User: The target is a DUF4124 domain-containing protein from Oxalicibacterium.
Target sequence: MHHPLLLLAFFSFTFSLLTFSPPALAIYKCESGDRIVYSDTPCRSGKTTTLDIDAGPIGDPETAQQRIEQDKRELQRLESARQKEQAADERIYRQRQKAQVSKRKKCDNLALRRKWAEEDVASAHPKSAERARRTAKRAAEKHELECAT
Starting minibinder: SKREKYIRLAEKYLEIVENRLKENGLPAEEISQLVKILSKRIKKIRDESDLSRFLRLGIAVLKNA

Folding the sequences together gives this model.
Amino acid sequence: MHHPLLLLAFFSFTFSLLTFSPPALAIYKCESGDRIVYSDTPCRSGKTTTLDIDAGPIGDPETAQQRIEQDKRELQRLESARQKEQAADERIYRQRQKAQVSKRKKCDNLALRRKWAEEDVASAHPKSAERARRTAKRAAEKHELECAT
Amino acid sequence: SKREKYIRLAEKYLEIVENRLKENGLPAEEISQLVKILSKRIKKIRDESDLSRFLRLGIAVLKNA
Repeated sequence: MHHPLLLLAFFSFTFSLLTFSPPALAIYKCESGDRIVYSDTPCRSGKTTTLDIDAGPIGDPETAQQRIEQDKRELQRLESARQKEQAADERIYRQRQKAQVSKRKKCDNLALRRKWAEEDVASAHPKSAERARRTAKRAAEKHELECAT
Repeated sequence: SKREKYIRLAEKYLEIVENRLKENGLPAEEISQLVKILSKRIKKIRDESDLSRFLRLGIAVLKNA
């Protein structure tokens, strides 16, 4: 009633189950000539350096818990250090921006004072003409000295 | 979820590792390769033990890259 050919089809399904990928725990540094390539699979050729977890001895359950707590503390130290560096960089950036704004405002004021002093030369009364020229010359010199670049 | 919290923490740690590799002067291509590998490992984190192994792998990268 049943054909024996059904047993042959069963064999063709079994070899597809043989692929098992163990978890990769290491990173490989592969050096070939002047090139360095990092991979999660072993190097085909060249110098291999393994960037691996220092597992240490397989130890007690208490040691395992202590290592987890140490790793958490180390992460907190790294995050805190990064946050401090970012805050310092932001402070420097803000100080530079404030100084640039202050310099621009100062130079705009000096340019305006120079402009007004030059206008006063053009309209100066004969009695005050030399004073007006001296004031304009000094205003121009101060503007050029402090705002040249 | 706890798994989501572990993944977020691992992603922040990966950013720290990447920035330190830049500070150490590694070429950008090498950093990109390392970040890709570590990013794939983050997706496999399920519990606190997996997170701890990921942190140790990051330290190994910083010591030996």
Where do they meet?

Reply: The binder's first and third helices lie against a target helix carrying Ile68, Lys72, Leu75 and Arg82. Its second helix meets target strands around Ile27 and Tyr38. All structures and binding effects here are predictions, not measurements. Each step alters the template, the best binder so far.

User: Is it true that Ile16→Met + Leu55→Asp would leave binding unaffected?

Reply: Yes, predicted binding is essentially unaffected. Met16 keeps the target's Glu79 but loses Leu78 and Arg82. Asp55, in the third helix, keeps the target's Leu75 but loses Asp71. This thinner packing seems tolerable, and the template stays.

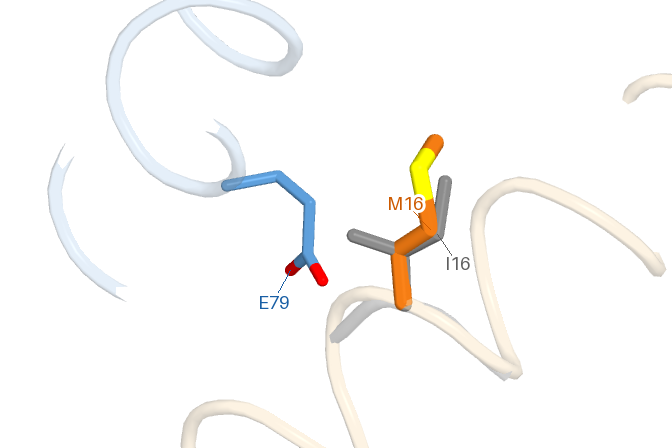
Ile16→Met near target Glu79, with the old binder overlaid on the new pose, the old side chain gray, the new orange and target residues blue. Dashes in these pictures mark polar contacts in a single prediction; the text counts only contacts that most of the models share.

User: How does Leu34→Phe compare with the template in affinity?

Reply: It is predicted to fall short. In the second helix, Leu34 rests on the target's Tyr38, and phenylalanine also reaches target Ile27 and Leu51. However, binder residues 30, 38 and 65 lose their own contacts, suggesting that the ring crowds its neighbours.

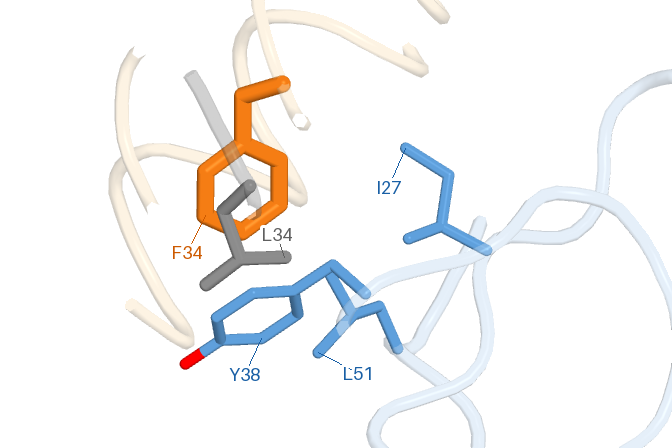
Leu34→Phe with target Ile27, Tyr38 and Leu51.

User: Does Ile59→Glu leave affinity intact?

Reply: No, predicted affinity actually increases. The pose shifts, and this third-helix position moves from the target's Glu74 to Arg67, a plausible partner for a carboxylate despite target Asp71 nearby. The binder's Arg8 also gains a salt bridge to target Glu79, so the benefit may be partly indirect. This becomes the template.

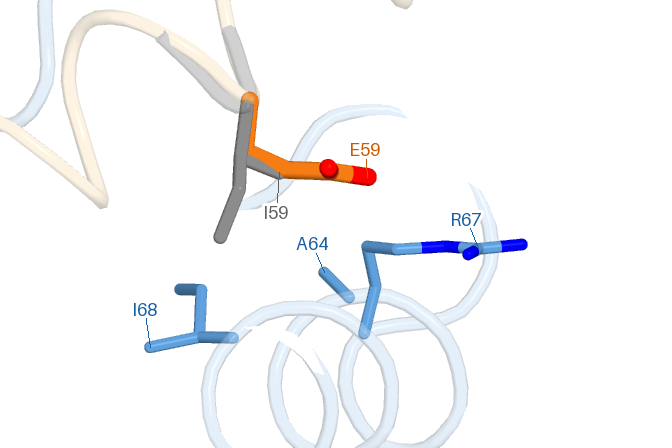
Ile59→Glu near target Ala64, Arg67 and Ile68, with the old binder overlaid on the new pose.

User: Would Tyr13→Phe + Ala65→Phe bind any differently from the template?

Reply: Yes, more weakly in the prediction. Without its hydroxyl, first-helix residue 13 keeps the target's Leu75 but loses Asp71. At the binder's tail, Phe65 lies against target Tyr38, as alanine does. Either substitution could be responsible.

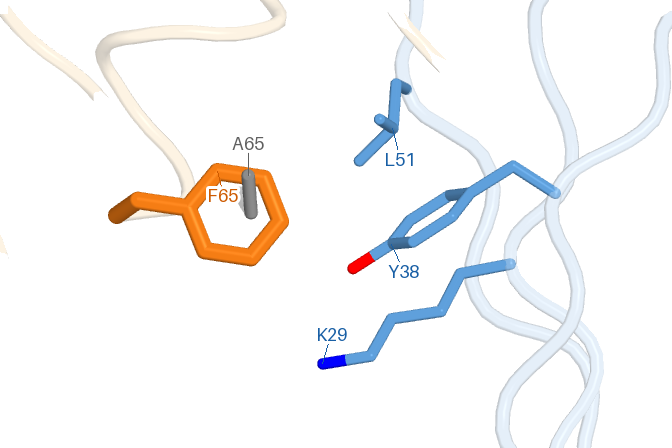
Ala65→Phe near target Lys29, Tyr38 and Leu51, with the old binder overlaid on the new pose.

User: Is Leu38→Asn an improvement?

Reply: No, it is predicted to be on par. The second helix's Leu38 sits against the target's Ile27, which the polar asparagine only grazes. That hydrophobic contact apparently contributes little.

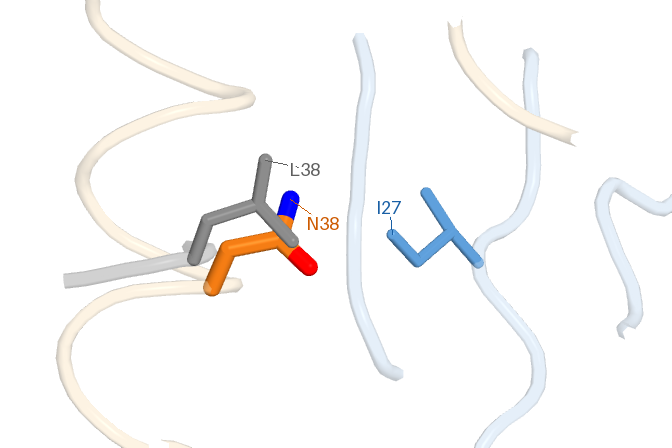
Leu38→Asn beside target Ile27.

User: Is it true that Lys63→Glu would leave binding unaffected?

Reply: Yes, the computed binding hardly changes. Near the third helix's end, both side chains merely brush the target's Ile58 and Ala64, with glutamate also skimming Gly59. Neither forms a salt bridge, which may explain why reversing the charge matters so little.

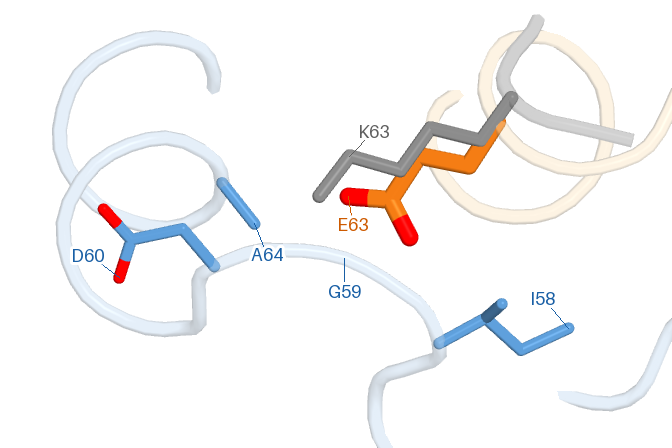
Lys63→Glu near target Ile58, Gly59, Asp60 and Ala64.

User: How does Lys12→Ile compare with the template?

Reply: It outperforms the template in predicted affinity. In the first helix, Lys12 lies against the target's Leu75 and Leu78. Isoleucine keeps both and adds Glu79 and Arg82, while the binder's Glu15 gains a salt bridge to that arginine. A branched hydrocarbon probably suits this leucine patch better than a charged chain. Ile12 is carried forward.

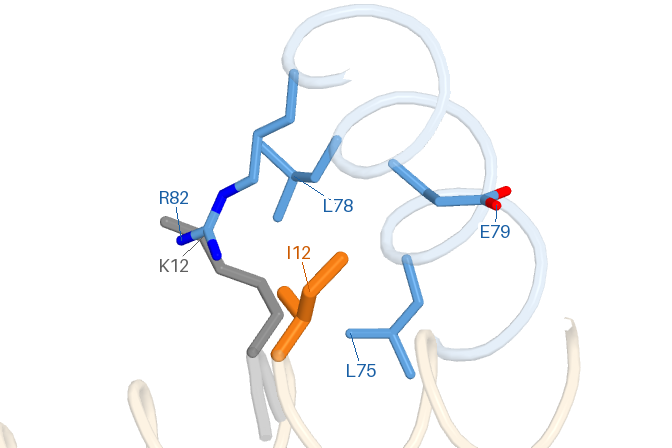
Lys12→Ile with target Leu75, Leu78, Glu79 and Arg82.

User: Does Arg8→Ala + Leu55→Tyr leave affinity intact?

Reply: No, predicted affinity drops sharply. Ala8 loses the salt bridge to the target's Glu79 and makes no steady contact. Tyr55 keeps target Ile68 but loses Leu75, and the binder's Glu15 parts from target Arg82. Lost charge pairing and an ill-fitting ring are both plausible causes, and this step cannot separate them.

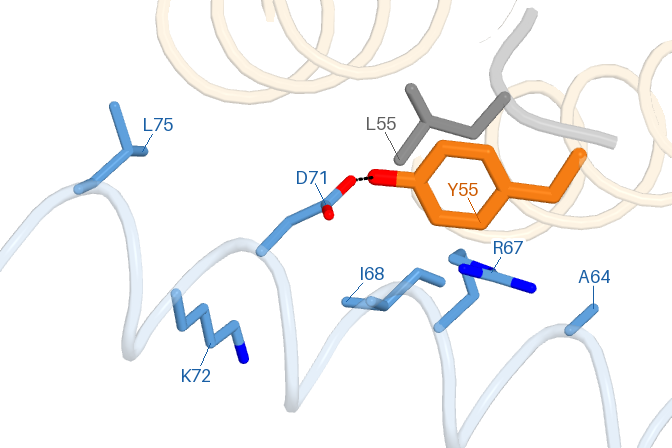
Leu55→Tyr near target Ile68, Asp71, Lys72 and Leu75.

User: Would Lys5→Glu + Leu57→Ala bind any differently?

Reply: Yes, it is expected to bind more weakly. First-helix residue 5 trades packing against the target's Glu79 for a hydrogen bond to Gln76. Third-helix Ala57 no longer reaches target Ile27, and the binder's Ile12 slips off target Leu75 and Leu78. Lost hydrophobic packing is a likely cause, though neither substitution is isolated.

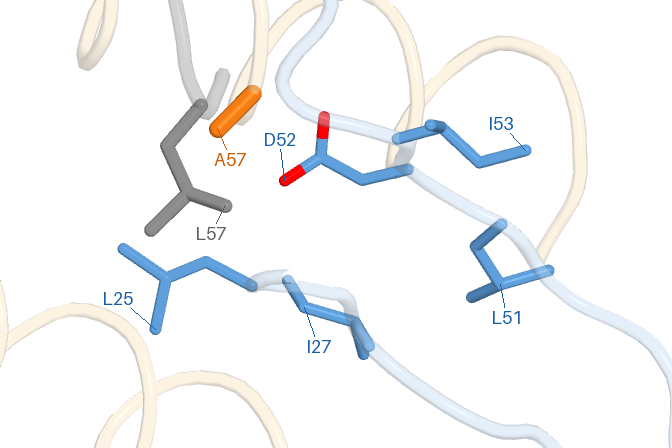
Leu57→Ala near target Leu25, Ile27, Leu51, Asp52 and Ile53.

User: Is Leu38→Ile + Ala65→Ile an improvement?

Reply: No, the prediction puts it on par. Ile38 has only a glancing contact with the target's Ile27, and Ile65 with target Lys29 and Tyr38. Both are looser than the original contacts, suggesting that neither position is an anchor.

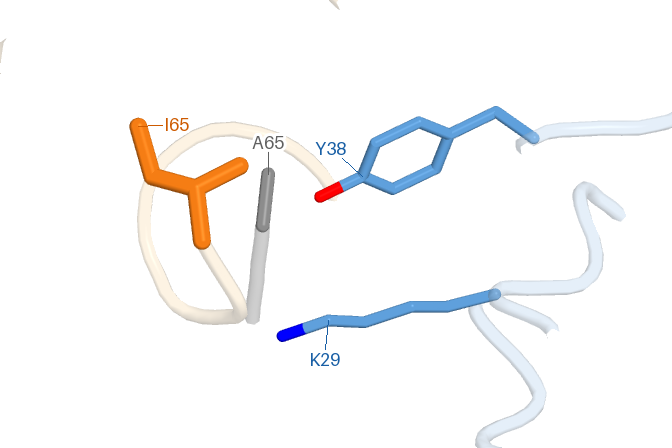
Ala65→Ile beside target Lys29 and Tyr38.

User: Is it true that Lys5→Tyr would leave binding unaffected?

Reply: Yes, modelled binding is essentially the same. Tyrosine rests on the target's Glu79 as lysine does, so a positive charge seems unnecessary here. The binder's Ile12 and Glu15 lose their contacts with target Arg82 at no evident cost.

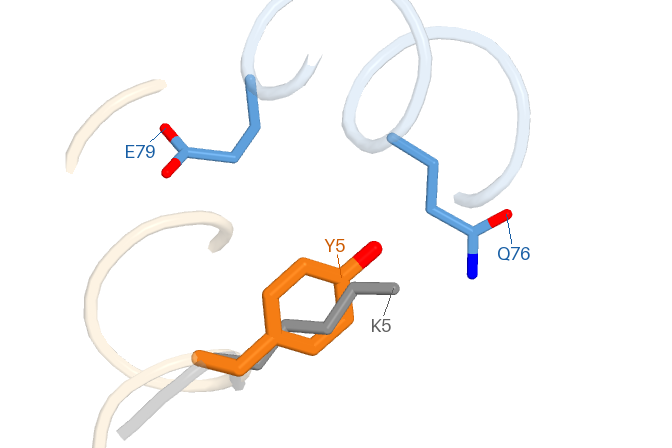
Lys5→Tyr near target Gln76 and Glu79.

User: How does Ser52→Asp + Ala60→Val compare with the template?

Reply: It comes out ahead in predicted affinity. On the third helix, Asp52 replaces serine's hydrogen bond to the target's Lys72 with a salt bridge and packs against target Ile68, despite the like charge of nearby Glu69. Val60 keeps alanine's contact with the target's own Asp52 and adds target Leu51. Charge pairing and fuller hydrophobic packing may each help, and both substitutions enter the template.

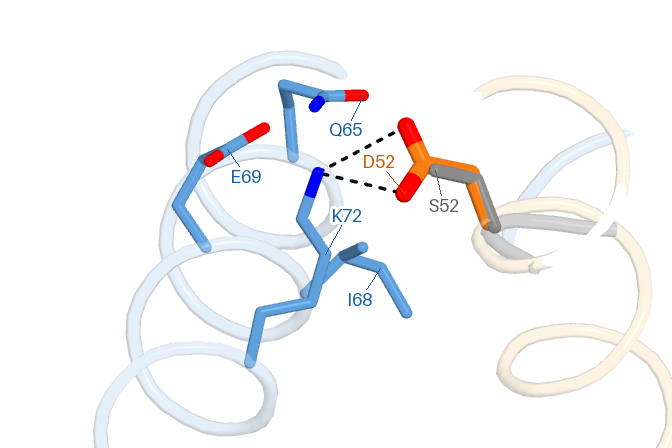
Ser52→Asp with target Gln65, Ile68, Glu69 and Lys72.

User: Does Glu30→Leu leave affinity intact?

Reply: Yes, predicted affinity is intact. Either side chain at this second-helix position lies against the target's Ile36 and Tyr38, so the contact probably depends on the carbon chain more than the charge.

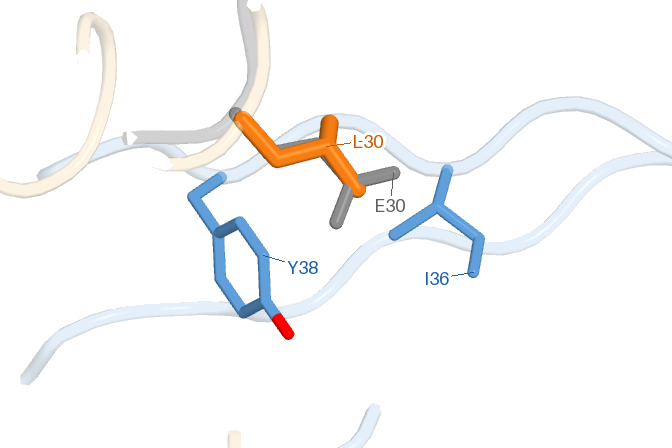
Glu30→Leu beside target Ile36 and Tyr38.

User: Would Leu51→Phe bind any differently?

Reply: No, essentially no differently in the model. This third-helix residue leans on the target's Lys72 before and after. The ring finds no new partner, and the binder's Leu55 loses target Leu75 without an apparent penalty.

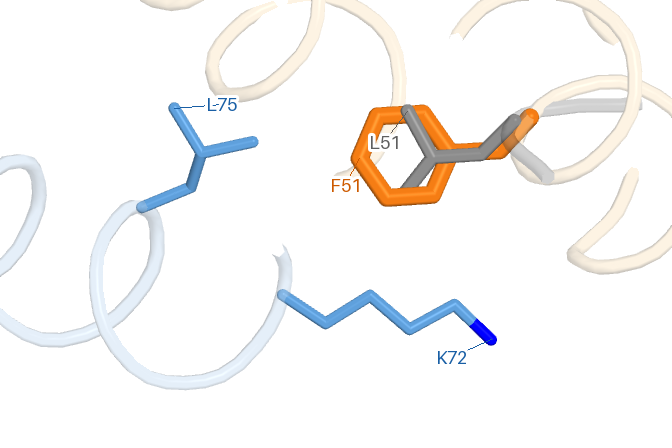
Leu51→Phe near target Lys72 and Leu75.

User: Is Asp52→Glu an improvement?

Reply: No, predicted binding is on par. The longer acid preserves both the salt bridge to the target's Lys72 and the packing against Ile68, so either length seems to serve.

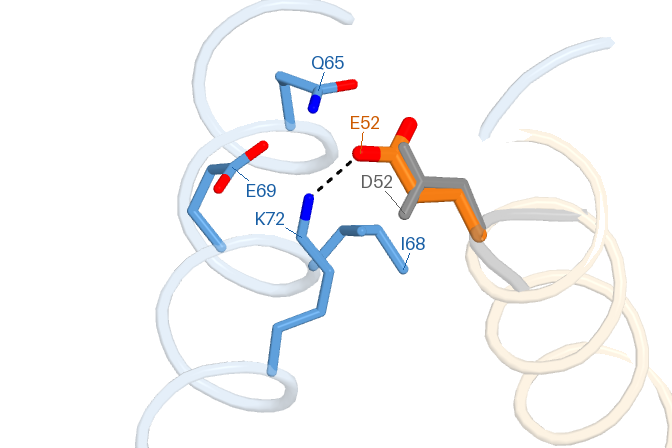
Asp52→Glu with target Gln65, Ile68, Glu69 and Lys72.

User: Is it true that Arg41→Gln + Asp52→Glu would leave binding unaffected?

Reply: Yes, the prediction is essentially unchanged. In the second helix, Gln41 still touches the target's Leu25 but loses arginine's hydrogen bonds to the backbone of Leu25 and Ala26. Glu52 behaves as it does alone, which suggests those bonds are dispensable.

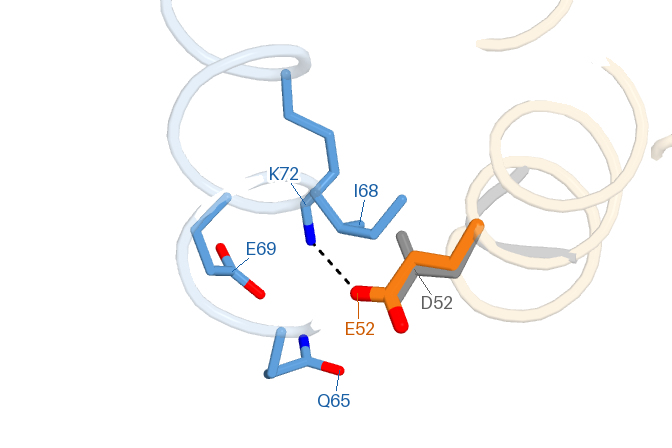
Asp52→Glu in the double variant, near target Gln65, Ile68, Glu69 and Lys72.

User: How does Leu57→Met compare with the template?

Reply: It matches the template closely in predicted affinity. Flexible methionine keeps the target's Ile27 and also reaches target Leu51 and Ile53, while the binder's Leu38 and Val60 each give up a contact. The packing appears redistributed with little net gain, and leucine stays.

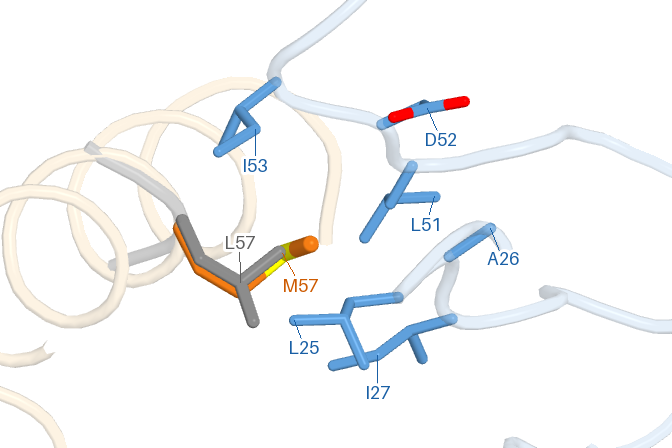
Leu57→Met among target Leu25, Ala26, Ile27, Leu51, Asp52 and Ile53.

User: Which design is best overall?

Reply: The one carrying Lys12→Ile + Ser52→Asp + Ile59→Glu + Ala60→Val. It is predicted to bind far better than the starting design, with a confidently modelled interface.
Final sequence: SKREKYIRLAEIYLEIVENRLKENGLPAEEISQLVKILSKRIKKIRDESDLDRFLRLGEVVLKNA

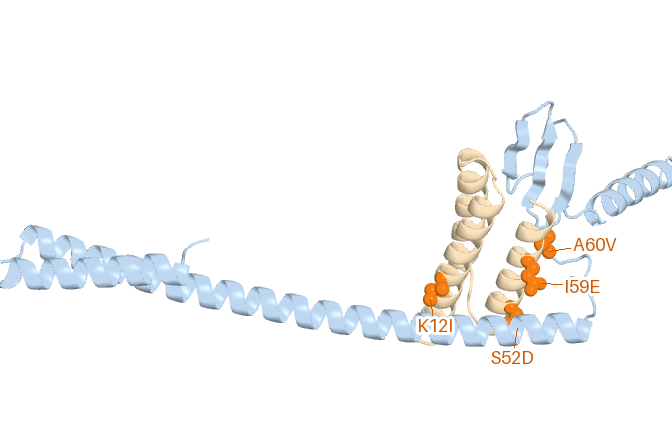
The final complex, with the target pale blue, the binder pale orange and side chains that differ from the start as orange spheres.

User: What does this target want from a binder?

Reply: Along the target's helix, the predictions favor hydrophobic packing flanked by complementary charges. Binder Ile12 covers target Leu75 and Leu78, with Leu9, Tyr13 and Leu55 also meeting Leu75. An acid at binder position 52, aspartate or glutamate, pairs with target Lys72. In the final model, binder Glu59 pairs with target Arg67, and binder Arg8 with target Glu79.

On the target's strands, they favor moderately sized hydrophobic residues: leucine at binder position 34 against Tyr38, leucine or methionine at 57 against Ile27, and valine at 60 against Leu51, though valine is seen only alongside Ser52→Asp. Binder positions 5, 30, 38, 41, 51 and 63 each tolerate some change.

The predictions argue against phenylalanine at binder position 34, despite its wider reach. They also disfavor three pairs whose members cannot be blamed separately: Tyr13→Phe + Ala65→Phe, Lys5→Glu + Leu57→Ala and, most strongly, Arg8→Ala + Leu55→Tyr.